Substitutions in a minibinder against an aphid TauD/TfdA-like protein

The surface this binder covers has two main parts: an exposed β-strand edge with its neighboring sheet, and a helix bearing both hydrophobic and polar side chains. It belongs to a TauD/TfdA-like domain-containing protein from Aphidinae. The 64-residue minibinder pairs one of its strands with that edge and lays a helix across the adjoining surface. All structures and all changes in binding described here come from computation, not experiment.

Target sequence: MATAFHHFMETMKNVILLHCIIQPESSGGESEVTDGLSVCDRLKEMDEDCYKTLSSVPVRWIDRGHDGGYNFHNVYVSPVICEDSCGNVKRINFSEHHRDSKFPVSIDRVHIWYDAIEKFVKIAYNEKIISTFKMKPGDILTFDNHRVLHGRKGYQGSRLLIGGYLDWDLIKSRTRVLQSQLSNTNIN

Starting binder: MKLTVRGFRFENDDSEPPPFLLIRIPNPLEYSLEEVKELAIEARAIANALRIKDGEDVEIEIER

Modelled complex:
């Protein structure tokens, strides 16, 4: 069973775009989407110690590759659950693909972390929380990567999605302009 | 151009923009990645401004 959740971001860009070009006709390849805030709330209710572990133990997130004609090797250190100064969940970082196995904490804290993340993932796959759908060629999936956990089921055959980042501030700015225009259109 | 949008707002969520949006464009191979990004920004902004309903397919029009 293949599970892929969330890609992390170091910068202000927090909106992911996935554009489906090729999707196999067979079963499989469905997108899986879960509200990470709901997962955090349920984990906190079920096992507050696990929640505190995931909000305090730092994890190294590594993203390596080639983009725009240059190589990159980004390292971002954060807990899975990032809280703001008020104790509200600000950001969720989780990608097993990008997780470094090395922790900057004692081995005892590491074992506790693995137990906690297992519970987190189990909640994320709860049938009452998760949304499952199959993208078709031409589909664009866009989501808040600081909140939304994204995965994909296994598949056979050819699949091609291309991805990018959108500027959240540009989306908000454009939204405000359009909202103002709609208000002016309604003026008699 | 016309495209179909489905937005998802999670339970007890009033956030703007919606955290999750599925967009379907016609003739997808006609567009570069940068054009797709521009369409996605505009589609998300229009969907937000119209306050589209959770899980509903809505057709919207974008100026090119």
């Amino acid at each position: 069973m293949a599970t892929a959740f969330h890609h992390f971001m170091e910068t202000m860009k927090n909106v992911i775009l996935l554009h489906c070009i090729i999707q196999p006709e067979s079963s499989g390849g469905e997108s899986e989407v879960t509200d990470g805030l709901s997962v955090c709330d349920r984990l906190k209710e079920m096992d507050e110690d696990c929640y505190k572990t995931l909000s305090s133990v730092p994890v190294r997130w590594i993203d390596r590759g080639h983009d725009g004609g240059y190589n990159f090797h980004n390292v971002y250190v954060s807990p899975v659950i990032c809280e703001d100064s008020c104790g509200n969940v600000k950001r969720i970082n989780f990608s097993e693909h990008h997780r470094d196995s090395k922790f900057p904490v004692s081995i005892d804290r590491v074992h506790i972390w693995y137990d906690a993340i297992e519970k987190f993932v189990k909640i994320a796959y709860n049938e009452k929380i998760i949304s499952t759908f199959k993208m078709k060629p031409g589909d664009i999936l866009t989501f808040d990567n600081h909140r939304v956990l994204h995965g994909r089921k296994g598949y056979q055959g050819s699949r091609l999605l291309i991805g990018g980042y959108l500027d959240w501030d540009l989306i908000k700015s454009r939204t405000r302009v359009l909202q103002s225009q709609l208000s002016n259109t309604n003026i008699n | 151009m016309k495209l179909t949008v489905r937005g998802f707002r999670f339970e007890n969520d009033d956030s703007e923009p919606p955290p999750f949006l599925l967009i379907r464009i016609p003739n997808p191979l006609e567009y570069s990645l940068e054009e797709v990004k521009e369409l996605a920004i505009e589609a998300r902004a229009i969907a937000n401004a119209l306050r589209i309903k959770d899980g509903e397919d809505v057709e919207i029009e974008i100026e090119r």

Each step makes a substitution in the working design, the best binder so far, and is compared with it.

Step 1. L21Y scores far above the starting binder and becomes the working design. Position 21 lies in the pairing strand, where tyrosine, like leucine, packs against target T142 and shares a backbone hydrogen bond with it. Elsewhere, binder F10 gains target V33, while binder R44 loses its bond to the T142 backbone and binder N48 leaves target T175. These shifts do not explain so large a gain; tyrosine's preference for β-strands may contribute.

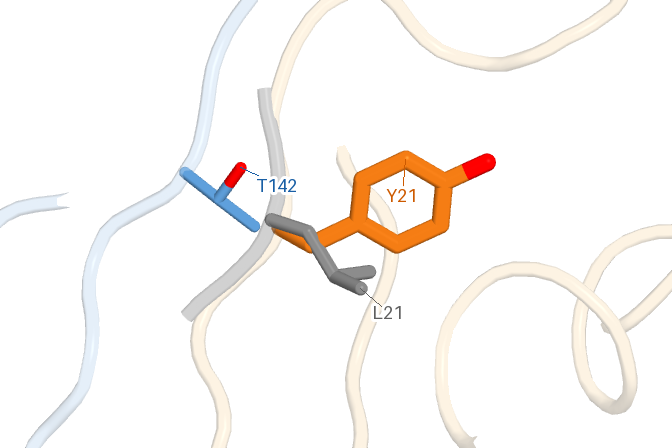
L21Y beside target T142, with the old side chain in gray, the new one in orange and target residues in blue. Throughout, dashed lines are the polar contacts of just the one model drawn; the discussion ignores those that don't recur across predictions.

Step 2. E42L scores about level with the working design and is not kept. Leucine at this helix position gives up the salt bridge to target R174 and finds no lasting contact. Binder E38 pairs with the arginine instead, which may cover the loss.

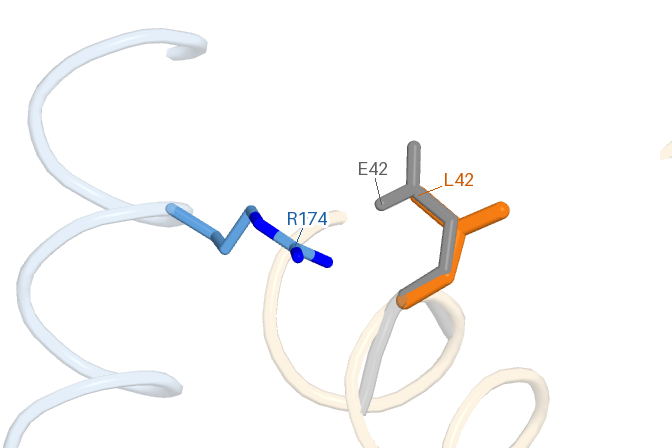
E42L shown with target R174.

Step 3. With I46M, the in silico result hardly moves, so isoleucine stays. Either side chain packs from the binder's helix against target L178. Binder L50 also reaches target L182, without evident benefit.

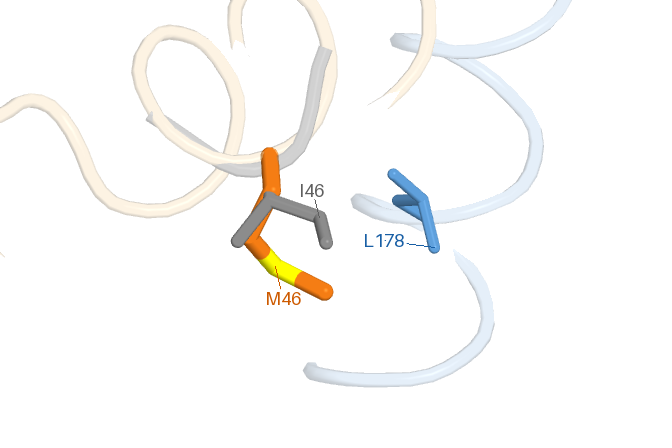
I46M next to target L178.

Step 4. A45E underperforms by a wide margin in silico and is dropped. Alanine sits against R174 and T175 on the target's helix. Glutamate hydrogen-bonds to T175 and reaches L178 but no longer packs on R174. Elsewhere, binder R44 loses its hydrogen bond to target T142, and binder P17 leaves target W168. A long, charged side chain probably crowds the place where the helices meet.

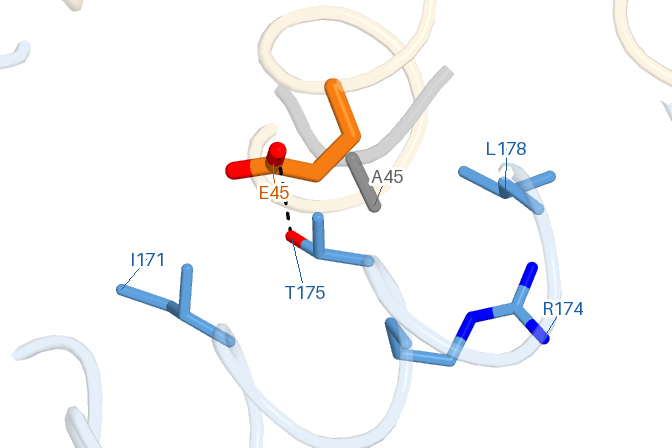
A45E among target I171, R174, T175 and L178.

Step 5. I23H scores far below the working design and is discarded. Histidine preserves the strand's backbone bond and packing with target I140, and adds a hydrogen bond to target T142. However, binder Y21, K37 and A45 lose packing on target T142, G164 and T175, respectively. A polar ring likely suits the hydrophobic I140 less well than isoleucine does, and the added bond does not make up for it.

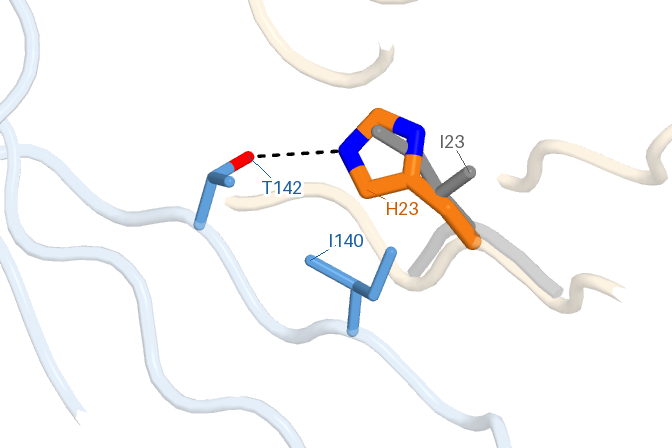
I23H next to target I140 and T142.

Step 6. K37N underperforms in silico, and lysine is retained. From the binder's helix, lysine lies across target G164 and L166, whereas the shorter asparagine touches only L166. Lysine's long hydrocarbon stem may be what is useful here, covering surface that a glycine leaves open.

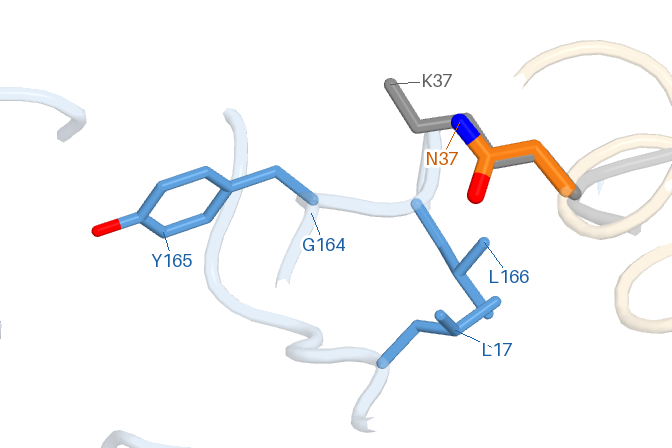
K37N near target G164, Y165 and L166.

Step 7. Y21F scores on a par with the working design, which keeps its tyrosine. Phenylalanine makes the same backbone bond and packing with target T142. The hydroxyl thus looks dispensable, pointing to the aromatic ring as the source of the gain in step 1.

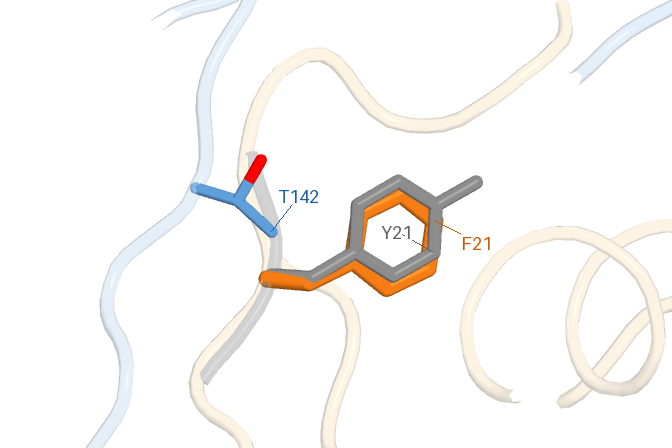
Y21F beside target T142.

Step 8. A45I scores far below the working design and is not adopted. Like glutamate, isoleucine contacts target T175 and L178 instead of R174 and T175. Binder I41 shifts from target L170 and I171 toward R174, and binder R44 also loses I171. Since a charged and a hydrophobic replacement both fare badly, size is the likely problem: alanine seems to let the helices sit close.

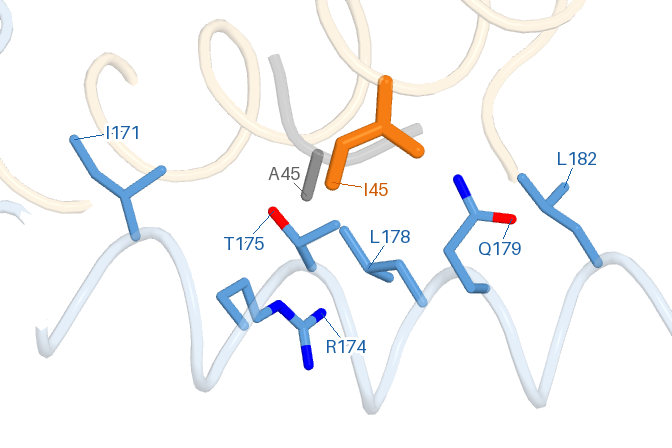
A45I amid target I171, R174, T175 and L178.

Step 9. I41T neither outperforms nor underperforms in silico, and the working design stands. Isoleucine packs from the binder's helix on target L166, L170 and I171. Threonine lets go of L166 but holds the other two, so a smaller β-branched residue appears sufficient on this hydrophobic patch.

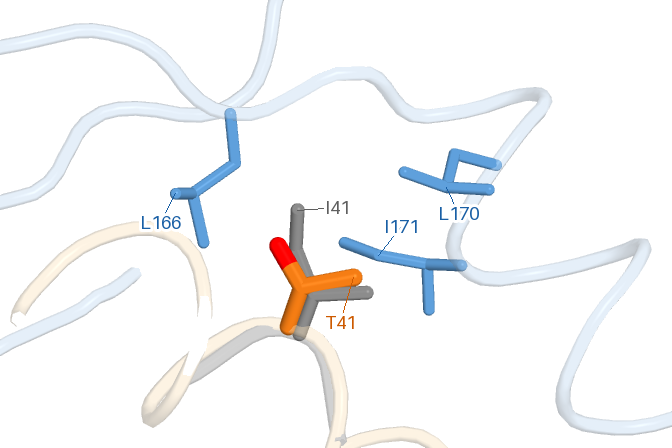
I41T facing target L166, L170 and I171.

Step 10. I46A scores about even with the working design and is set aside. Alanine only grazes target L178, where isoleucine packs against it, and binder L50 again picks up target L182. Together with step 3, this suggests that bulk at position 46 matters little.

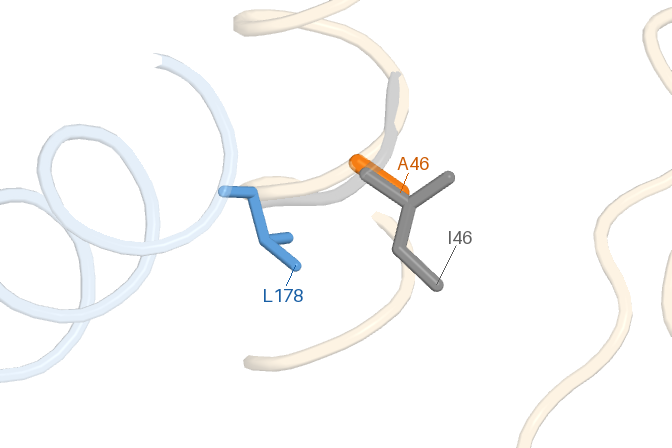
I46A shown with target L178.

Step 11. L29A makes no appreciable difference in silico and is not carried forward. This leucine, in the loop between the binder's pairing strand and helix, just brushes target I21. Alanine has no persistent contact, but there appears to be little to lose.

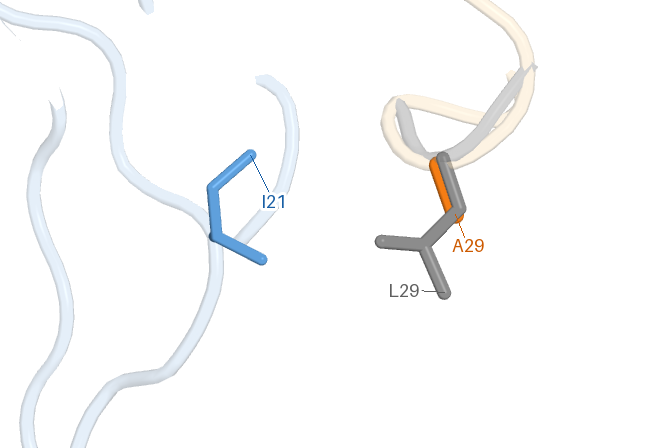
L29A near target I21.

Step 12. R44F scores far below the working design, so arginine remains. Arginine extends from the binder's helix to pack on target T142 and I171 and hydrogen-bond to T142. Phenylalanine keeps the packing and adds target W168, but cannot form the bond. Binder F10, Y21 and K37 also lose packing on target V33, T142 and G164, respectively. The site seems to want a flexible side chain with a polar tip, which a rigid ring cannot supply.

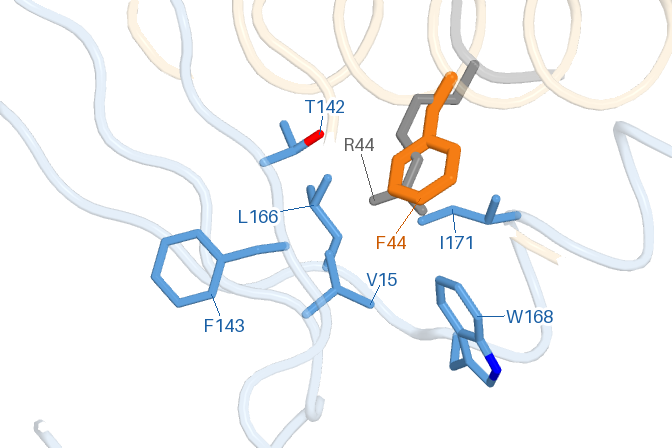
R44F among target T142, W168 and I171.

Step 13. F20M outperforms the working design in silico and is carried forward alongside Y21. From the pairing strand, methionine packs on the same target residues as phenylalanine: V33, L141 and F143. Binder F10 loses target V33, and binder Y21 no longer packs on target T142. The contacts give no clear reason for the improvement, though a flexible side chain may fit this hydrophobic cluster more comfortably.

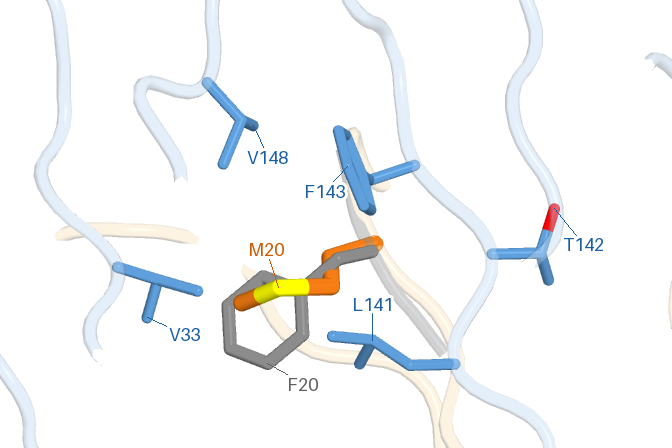
F20M against target V33, L141 and F143.

Step 14. R44S scores below the new working design and is dropped. Serine still touches target I171 but loses both packing and hydrogen bonding with target T142. A new bond from binder N48 to target T175 does not offset this. Serine and phenylalanine both lack arginine's bond to T142, which suggests that reach and polarity are needed together.

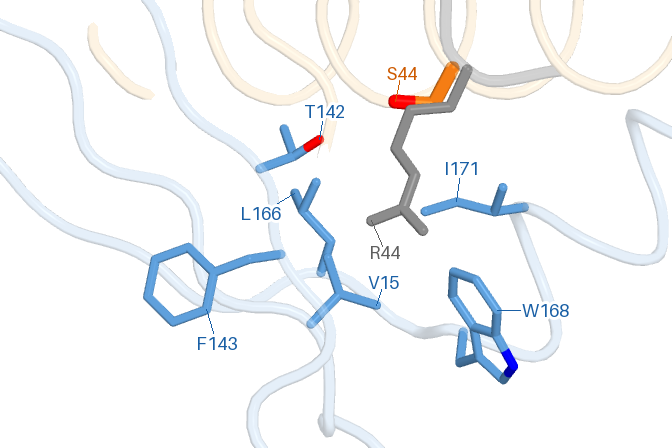
R44S with target T142 and I171.

Step 15. For I25V the result is essentially a tie, and isoleucine stays. At this end of the pairing strand, valine keeps the backbone bond and packing with target G138 but falls short of target H19 and I140. The backbone pairing may matter more than the extra side-chain reach.

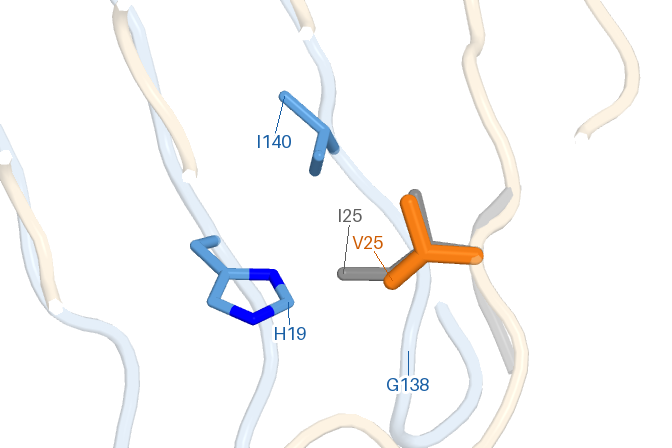
I25V near target H19, G138 and I140.

Step 16. Y21L, which restores the original leucine with M20 now present, underperforms heavily in silico, so tyrosine is kept. Both residues make the backbone bond to target T142, and neither packs on it here. Binder I25 loses packing on target G138, while binder N48 gains a bond to target T175. The result agrees with step 1, yet direct contacts again fail to explain it. An aromatic ring may help by steadying the binder's own strand.

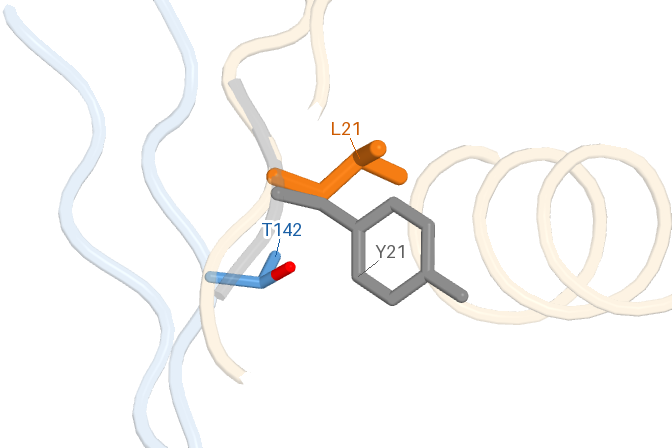
Y21L beside target T142.

Step 17. L33I scores much the same as the working design and is not taken up. Both isomers pack from the binder's helix against target I162. Binder I41 loses target L166, a contact that also seemed expendable in step 9.

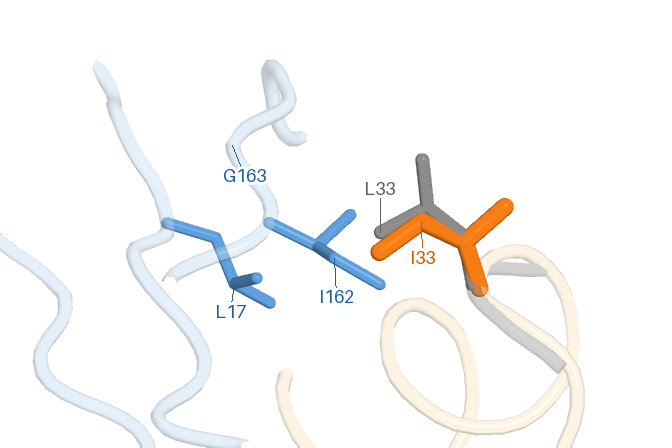
L33I with target L17, I162 and G163.

Step 18. E42Q comes out level in silico, leaving the working design unchanged. Glutamine replaces the salt bridge to target R174 with a hydrogen bond, and binder E38 pairs with the arginine, as in step 2. Position 42 apparently needs no charge, at least while E38 is available.

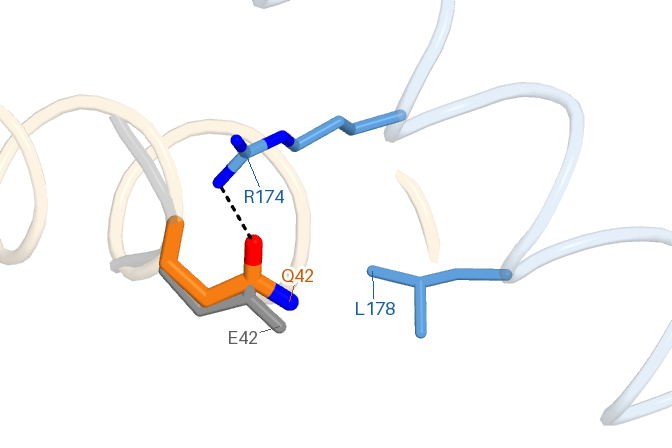
E42Q near target R174 and L178.

The best design overall carries L21Y and F20M. It scores far above the starting binder, and its interface is predicted with confidence.

Final binder: MKLTVRGFRFENDDSEPPPMYLIRIPNPLEYSLEEVKELAIEARAIANALRIKDGEDVEIEIER

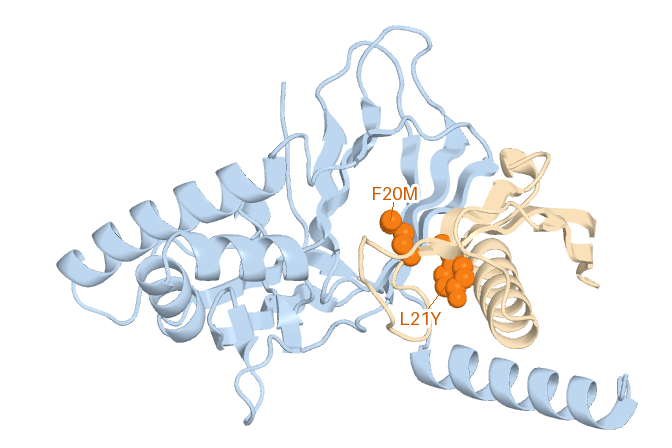
The final complex, with the target in pale blue, the binder in pale orange and the side chains that differ from the start as orange spheres.

For this target, the predictions favor a binder strand whose backbone at positions 19, 21, 23 and 25 pairs with target D144, T142, I140 and G138. Along it, they prefer methionine to phenylalanine at 20, against target V33, L141 and F143. They also favor an aromatic ring over leucine at 21, and hydrophobic isoleucine over histidine at 23.

On the binder's helix, they favor a long lysine at 37 over target G164 and L166, arginine at 44 reaching target T142, and a small alanine at 45 against target R174 and T175. Binder positions 25, 29, 33, 41, 42 and 46 tolerate the substitutions tried. The modelled salt bridges from binder D13 to target R147 and from binder R24 to target D139 remain untested. Predicted binding suffers from enlarging position 45, shortening 37 or 44, or putting a bulky ring at 44, even when the new side chain gains a contact of its own.